# Antibody Fv designs against a Planctomycetota anti-sigma factor antagonist

Target sequence: MPYSLSKHGAAVVAHLTGTVSGSDWVKLIDDLDELIGRGPSRVVLDLTDLESIDSSGLGSIVQLVSRCRMRGSAVGIANPNAFVTGVLEVTRLDQWIGVSKTVDQAIADVGMTS

Starting Fv, numbered sequentially along each chain: VH: QVQLVQSGAEVKKPGASVKVSCKASGYTFTSHAIHWVRQAPGQGLEYMGWISGYDGVTNYAQKFQGRVTMTRDTSISTVYMEVRRLRSDDTAVYYCATILSDGDVWGQGTLVTVSS VL: DIVMTQSPSSLSASVGDRVTITCRASQNILIFLHWYQHEPGKAPKLLIYAASNLQGGVTSRFSGSGSGTDFTLTISTLQPEDFATYYCLQAFDSSPTFGGGTKVDIK

Folding the sequences together gives this model.
């Protein structure tokens, strides 16, 4: 499994590893929907162990953020490596979503956004 | 204030190399990448690639793979971009830029002229 | 490389005009398109990121729309400081590419 989900109070943390395939992204989104249930939630994508992100991953992040925002939920990104950081900068996803150095900071940041 | 200061204009012959420097100040250099863009006279903008200030990992646009090398020196917050085997169509103004949370910051540009 | 076809290549307009500029991508790039303004002798300036997001500090006269392959930059009421060249940039893949530019001149 290239990901795991955990609850941290009102936040759900998705820990991603290696390279996540298209089917893994679909499964991740479905698992998040089940875990979050109804109402607004806070989601953190923990990229600590993610090696790279490709166009499939970019599309899946856009889909996830769009779904979360339609529910009034906040989404944050935590701890990308240097390569993924460069990708997030050039795509401007880091401005659109918000990126933090640590998972704890990302949890705090999504908790402070209305 | 955030600032990127580039090295001065250069004149080169075909087949030579050029190395342009970009010195950063006013932000945490190691937290961001430096991006390179060029513009040939009378032409549009062309994206070249980026280098991480943190660990020096690079991403080069496909057109420049094998001819462009980017390096950094964190002790002086400086990035170097080298173009090898210069051709006349490499004549351009070369810009460095960084993407910060409150906006982009660009260097002043460096004119590189390639002529025989 | 993903080819960005920008149109028109130039246009003439008067202060107060509504201006639209388009970019078409050779393949689906989702929302990963940025708009820049470039005046000769100055550095390029980001206006719109990820198709429709106004960059902080940029006047709300600028707006962007589109996704997939077709994108539009709109200047609602052209001002004297808006006469410049405008570029789109796709940032979808590892080889970002600019459009050819649209020069906006005083009529």
């Amino acid at each position: 499994m290239p990901y795991s989900l955990s609850k941290h109070g009102a936040a759900v943390v998705a820990h991603l590893t290696g390279t996540v395939s298209g089917s893994d992204w679909v499964k991740l989104i479905d698992d998040l929907d089940e875990l979050i249930g109804r109402g607004p939630s806070r989601v953190v994508l923990d990229l600590t162990d993610l090696e790279s992100i490709d166009s499939s991953g970019l599309g899946s992040i856009v889909q996830l953020v769009s779904r979360c925002r339609m529910r009034g939920s906040a989404v944050g990104i935590a701890n990308p490596n240097a390569f993924v950081t460069g990708v997030l900068e050039v795509t401007r996803l880091d401005q659109w979503i918000g990126v933090s150095k640590t998972v704890d900071q990302a949890i705090a940041d999504v908790g402070m956004t209305s | 204030q955030v600032q990127l200061v580039q090295s001065g204009a250069e004149v080169k012959k075909p087949g030579a190399s050029v190395k342009v420097s970009c010195k950063a100040s006013g932000y945490t250099f190691t937290s961001h990448a430096i991006h390179w863009v060029r513009q040939a006279p009378g032409q549009g903008l062309e994206y070249m690639g980026w280098i991480s200030g943190y660990d020096g990992v690079t991403n080069y646009a496909q057109k420049f793979q094998g001819r462009v090398t980017m390096t950094r020196d964190t002790s002086i917050s400086t990035v170097y971009m080298e173009v090898r085997r210069l051709r006349s169509d490499d004549t351009a103004v070369y810009y460095c830029a960084t993407i910060l949370s409150d906006g982009d910051v660009w260097g002043q540009g460096t004119l590189v002229t390639v002529s025989s | 490389d993903i080819v960005m076809t920008q149109s028109p290549s130039s246009l003439s307009a008067s202060v107060g005009d509504r201006v639209t500029i388009t970019c078409r991508a050779s393949q689906n790039i989702l929302i990963f398109l940025h708009w820049y303004q470039h005046e000769p002798g100055k550095a390029p300036k980001l206006l719109i990121y990820a198709a429709s997001n106004l960059q902080g500090g940029v006047t709300s006269r600028f707006s962007g729309s589109g996704s997939g392959t077709d994108f539009t930059l709109t200047i609602s009421t052209l001002q004297p400081e808006d006469f410049a060249t405008y570029y789109c940039l796709q940032a979808f893949d590892s080889s970002p590419t600019f459009g050819g530019g649209t020069k906006v001149d005083i009529k």

Every structure and binding outcome here is computed, and none is measured.

## Design 1: heavy-chain Ala33 to Pro

In silico, swapping heavy-chain Ala33 to Pro lowers affinity relative to the starting design. This CDR-H1 alanine hydrogen-bonds to target Glu89 through its backbone, whereas the variant cannot be placed reliably on the target. Proline has no backbone NH to donate, which probably explains the loss. The starting design remains the current lead.

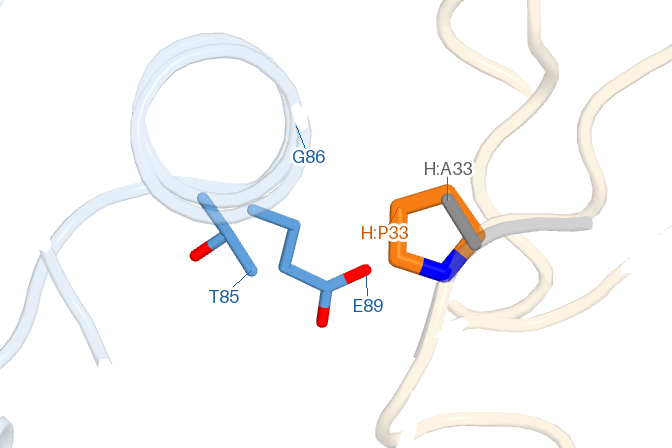
Heavy-chain Ala33 to Pro, with the old side chain in gray, the new one in orange, and target Thr85, Gly86 and Glu89 in blue. Throughout, dashed lines are the polar contacts of just the one model drawn; the description keeps to bonds found in a majority of the models.

## Design 2: heavy-chain Ser101 to Lys

The swap under evaluation is heavy-chain Ser101 to Lys, and the result is a tighter predicted binder than the current lead. Neither residue makes a consistent target contact from this CDR-H3 position, so the contacts do not explain the gain. Lys101 is carried forward.

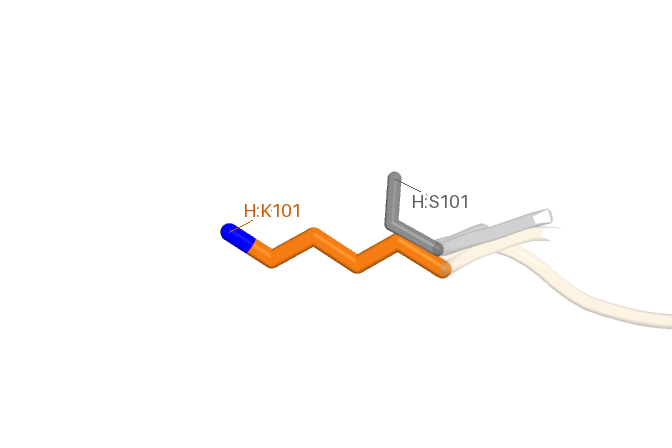
Heavy-chain Ser101 to Lys, with no target residue near enough to draw.

## Design 3: heavy-chain Ser52 to Asp

The binder with heavy-chain Ser52 to Asp is predicted to underperform the current lead. In CDR-H2, serine only grazes target Ala82. Aspartate rests against it, but the hydrogen bond from heavy-chain His35 to target Glu89 disappears. That loss, along with a charge placed beside a nonpolar methyl group, may outweigh the closer fit. Ser52 stays.

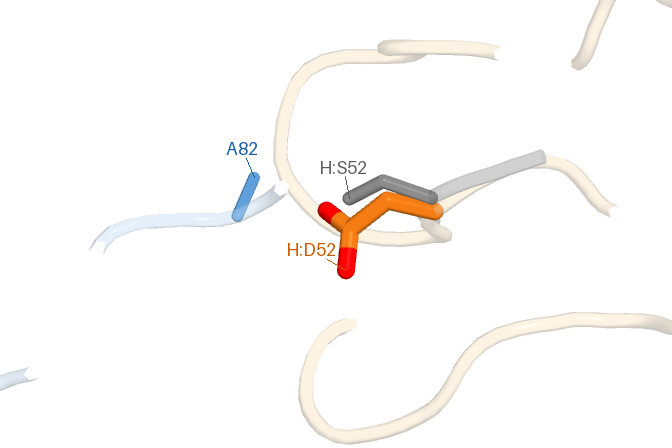
Heavy-chain Ser52 to Asp beside target Ala82.

## Design 4: heavy-chain Asp55 to Leu

As for heavy-chain Asp55 to Leu, modelled binding ends up about as strong as before. This CDR-H2 position goes from brushing target Ala82 to sitting against it. Leucine suits a nonpolar neighbor, but alanine perhaps offers too little surface to matter. The current lead keeps Asp55.

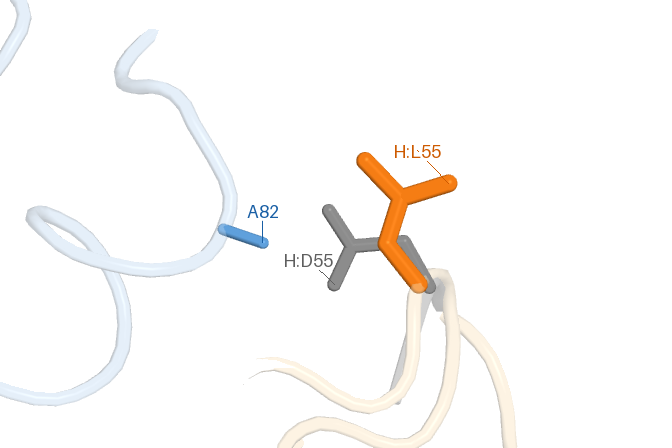
Heavy-chain Asp55 to Leu beside target Ala82.

## Design 5: light-chain Phe32 to Asn

With light-chain Phe32 to Asn, computed affinity falls far below that of the current lead. The CDR-L1 phenylalanine covers a largely hydrophobic patch formed by target Leu58, Val62, Thr91 and Leu93. The variant has no dependable binding geometry, plausibly because a small, polar amide cannot replace the ring's broad nonpolar surface. The swap is dropped.

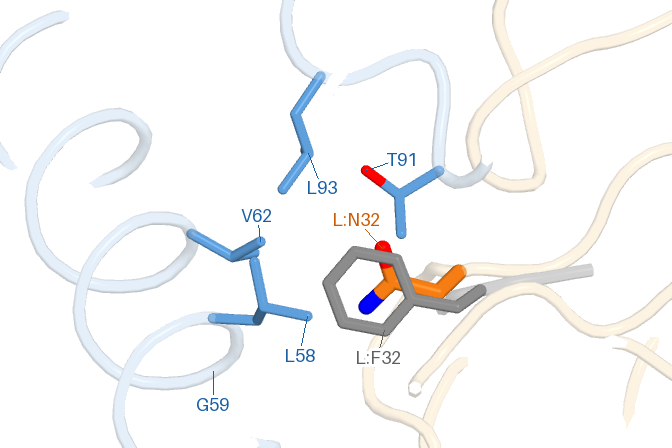
Light-chain Phe32 to Asn with target Leu58, Gly59, Val62, Thr91 and Leu93.

## Design 6: light-chain Phe32 to Val

Here the swap is light-chain Phe32 to Val, and it gives a far looser predicted binder than the current lead. The ring that lies against target Leu58, Val62, Thr91 and Leu93 is again removed, and the complex is again uncertain. Together with the asparagine result, this suggests that the patch needs size and reach as well as hydrophobicity. Phe32 stays.

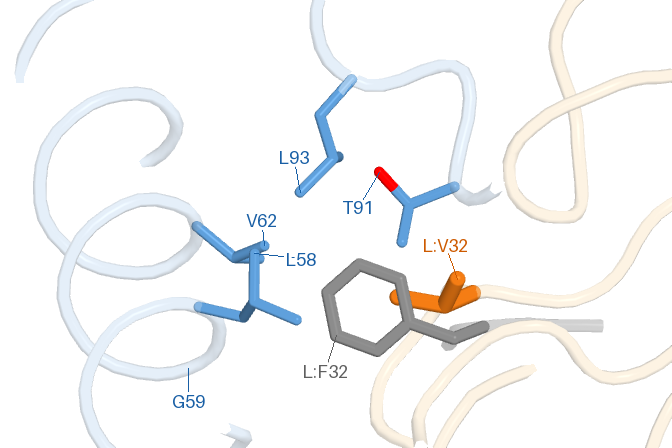
Light-chain Phe32 to Val with target Leu58, Gly59, Val62, Thr91 and Leu93.

## Design 7: heavy-chain Ser31 to Asp

The binder with heavy-chain Ser31 to Asp is expected to outbind the current lead. The CDR-H1 serine only skims target Thr85 and Glu89, while aspartate forms a salt bridge with Lys101 in a target loop. Trading marginal contacts for a complementary charge pair is the likely benefit. Asp31 joins heavy-chain Lys101 in the current lead.

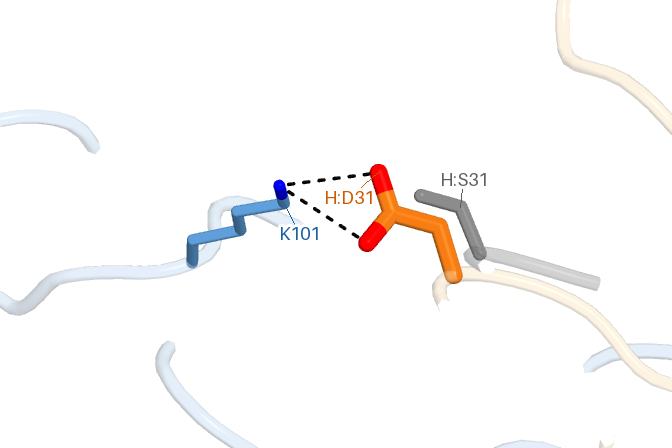
Heavy-chain Ser31 to Asp beside target Lys101.

## Design 8: heavy-chain Asp31 to Pro

As for heavy-chain Asp31 to Pro, predicted binding ends up weaker than in the current lead. Proline leans on target Thr85 but gives up the salt bridge to target Lys101, and heavy-chain Tyr54 loses contact with target Ala82. Since aspartate fares better than both serine and proline, its charge probably matters. Asp31 is retained.

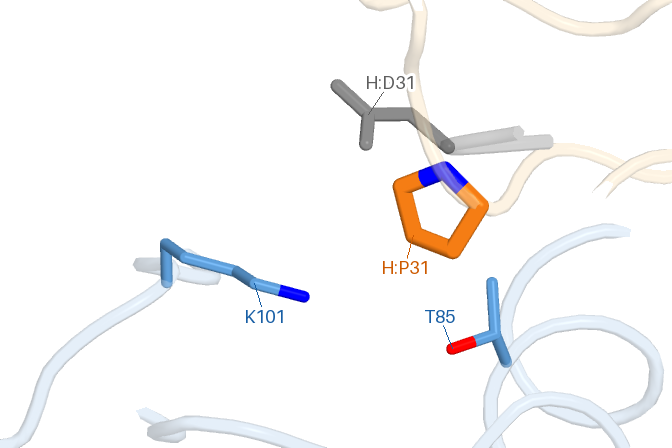
Heavy-chain Asp31 to Pro with target Thr85 and Lys101.

## Design 9: heavy-chain Val57 to Glu

In silico, heavy-chain Val57 to Glu sharply reduces affinity relative to the current lead. The CDR-H2 valine nestles against target Ala82 and Phe83, and with glutamate no convincing complex emerges. A carboxylate here would presumably shed water without finding a polar partner. Val57 stays.

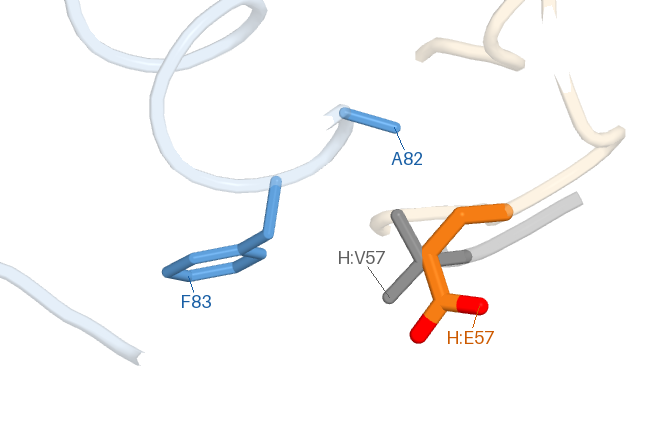
Heavy-chain Val57 to Glu with target Ala82 and Phe83.

## Design 10: light-chain Ala91 to Gly

This design carries light-chain Ala91 to Gly and is modelled as a much looser binder than the current lead. The CDR-L3 alanine sits against target Val90, while the variant's placement is unresolved. Glycine removes a methyl group and frees the backbone, and either effect could be responsible. Ala91 is kept.

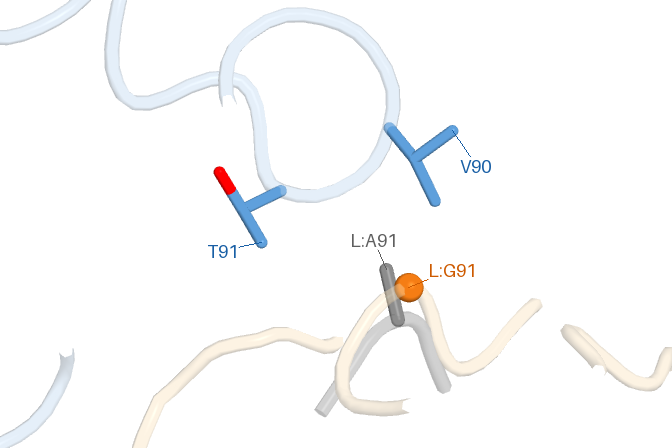
Light-chain Ala91 to Gly with target Val90 and Thr91.

## Design 11: light-chain Tyr49 to His

The binder with light-chain Tyr49 to His is predicted to trail the current lead by a wide margin. Although it is a framework residue, the tyrosine lies against target Arg92, Gln95 and Trp96. Histidine yields no trustworthy arrangement, perhaps because its smaller, more polar ring cannot span those side chains. Tyr49 stays.

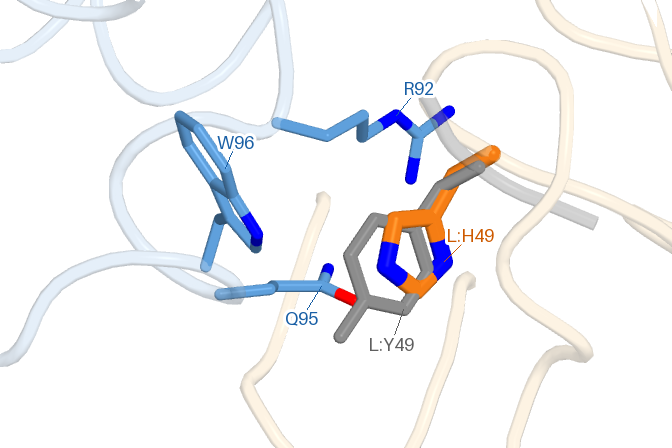
Light-chain Tyr49 to His with target Arg92, Gln95 and Trp96.

## Design 12: light-chain Phe92 to Val

With light-chain Phe92 to Val, computed binding ends up worse than in the current lead. The CDR-L3 phenylalanine presses against target Ser55, whereas valine scarcely reaches target Ser55 and Leu58. The shorter side chain seems unable to cover that surface, and Phe92 is retained.

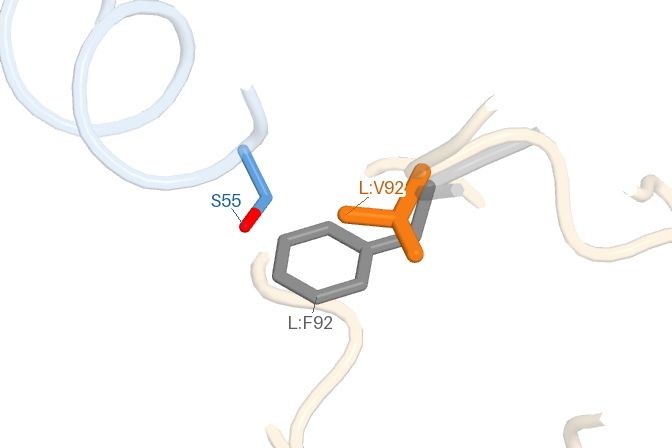
Light-chain Phe92 to Val beside target Ser55.

## Design 13: heavy-chain Ile99 to Gly

For heavy-chain Ile99 to Gly, modelled affinity declines relative to the current lead. The CDR-H3 isoleucine rests against target Glu89 and Arg92, while glycine keeps only a glancing contact with Arg92. Heavy-chain Leu100 gains a backbone hydrogen bond to target Gln95. However, heavy-chain His35 loses its bond to target Glu89, and heavy-chain Val57 parts from target Ala82. Bulk here appears to support the surrounding interface, and the swap is dropped.

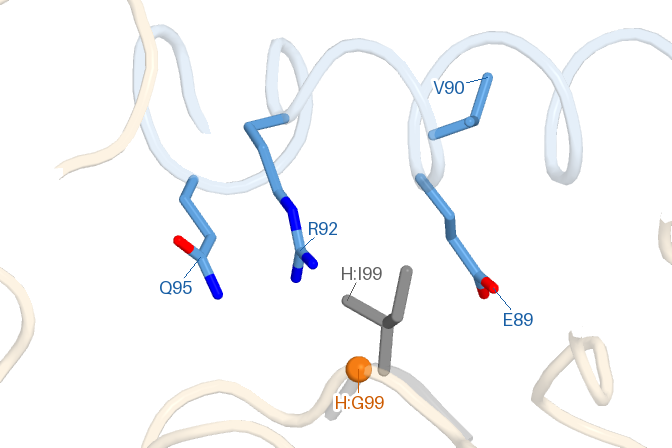
Heavy-chain Ile99 to Gly with target Glu89, Val90, Arg92 and Gln95.

## Design 14: light-chain Ile31 to Tyr

The swap being evaluated is light-chain Ile31 to Tyr, and the variant is predicted to bind far more loosely than the current lead. In CDR-L1, isoleucine fits against target Val62, which tyrosine hardly touches despite its size. The long, flat side chain may be a poor shape for this spot. Ile31 stays.

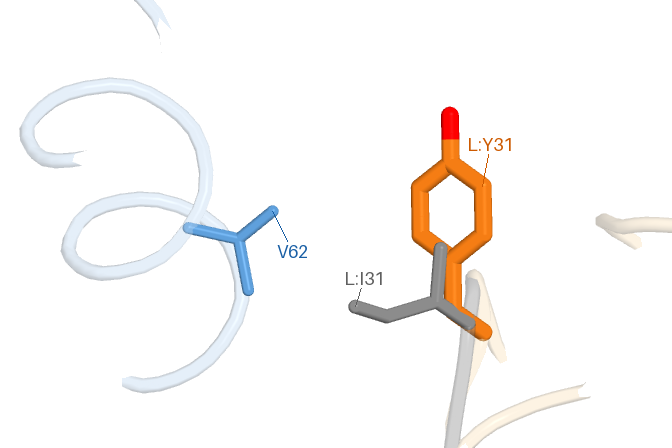
Light-chain Ile31 to Tyr beside target Val62.

## Design 15: heavy-chain Ile99 to Leu

The binder with heavy-chain Ile99 to Leu is predicted to outbind the current lead by a large margin. Leucine keeps the contacts with target Glu89 and Arg92, and light-chain Gln55 in CDR-L2 gains a hydrogen bond to target Gln95. Unlike glycine, leucine preserves the bulk, and its different branching may let the interface settle more favorably. Leu99 is carried forward.

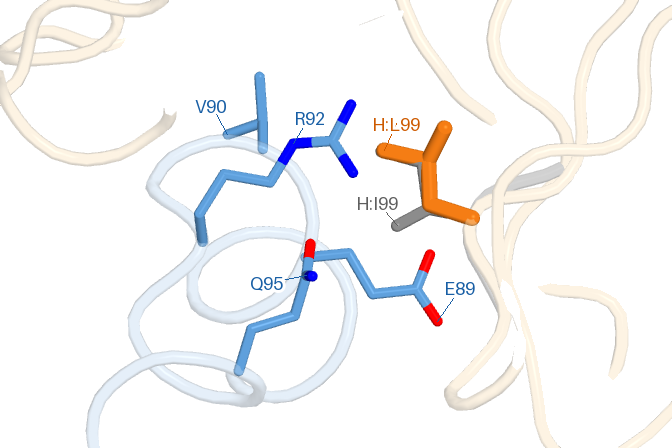
Heavy-chain Ile99 to Leu with target Glu89, Val90, Arg92 and Gln95.

## The best design

The best design combines three heavy-chain swaps: Ser31 to Asp, Ile99 to Leu and Ser101 to Lys. Its predicted binding is far better than the starting design's, and its interface is modelled with confidence.

Sequence: VH: QVQLVQSGAEVKKPGASVKVSCKASGYTFTDHAIHWVRQAPGQGLEYMGWISGYDGVTNYAQKFQGRVTMTRDTSISTVYMEVRRLRSDDTAVYYCATLLKDGDVWGQGTLVTVSS VL: DIVMTQSPSSLSASVGDRVTITCRASQNILIFLHWYQHEPGKAPKLLIYAASNLQGGVTSRFSGSGSGTDFTLTISTLQPEDFATYYCLQAFDSSPTFGGGTKVDIK

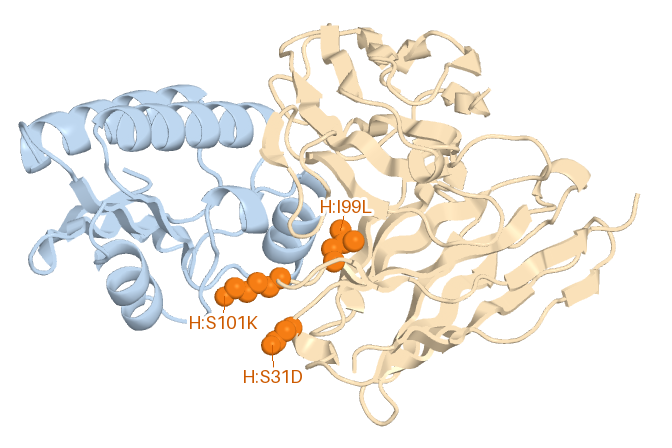
The whole final complex, with the target in pale blue, the binder in pale orange and the side chains that differ from the start as orange spheres.

## What this target wants from a binder

The predictions favor well-fitted nonpolar and aromatic side chains against the target's helices. On the light chain, that means a large ring at 32 for the patch around target Leu58 and Val62, isoleucine at 31, tyrosine at 49, alanine at 91 and phenylalanine at 92. On the heavy chain, it means valine at 57 against target Ala82 and Phe83, and leucine at 99 against target Glu89 and Arg92.

They also favor partners for the target's charges. Heavy-chain Asp31 pairs with target Lys101, while heavy-chain His32, His35 and the Ala33 backbone hydrogen-bond to target Glu89. Heavy-chain Asp104 and light-chain Tyr36 engage target Arg92, though neither is varied here. Lysine at heavy-chain 101 is favored without an evident contact.

The predictions argue against shrinking the contacting side chains, placing acids at heavy-chain 52 or 57, or putting proline at heavy-chain 31 or 33 or tyrosine at light-chain 31. A new contact alone does not ensure better predicted binding, especially when an existing hydrogen bond or salt bridge is lost.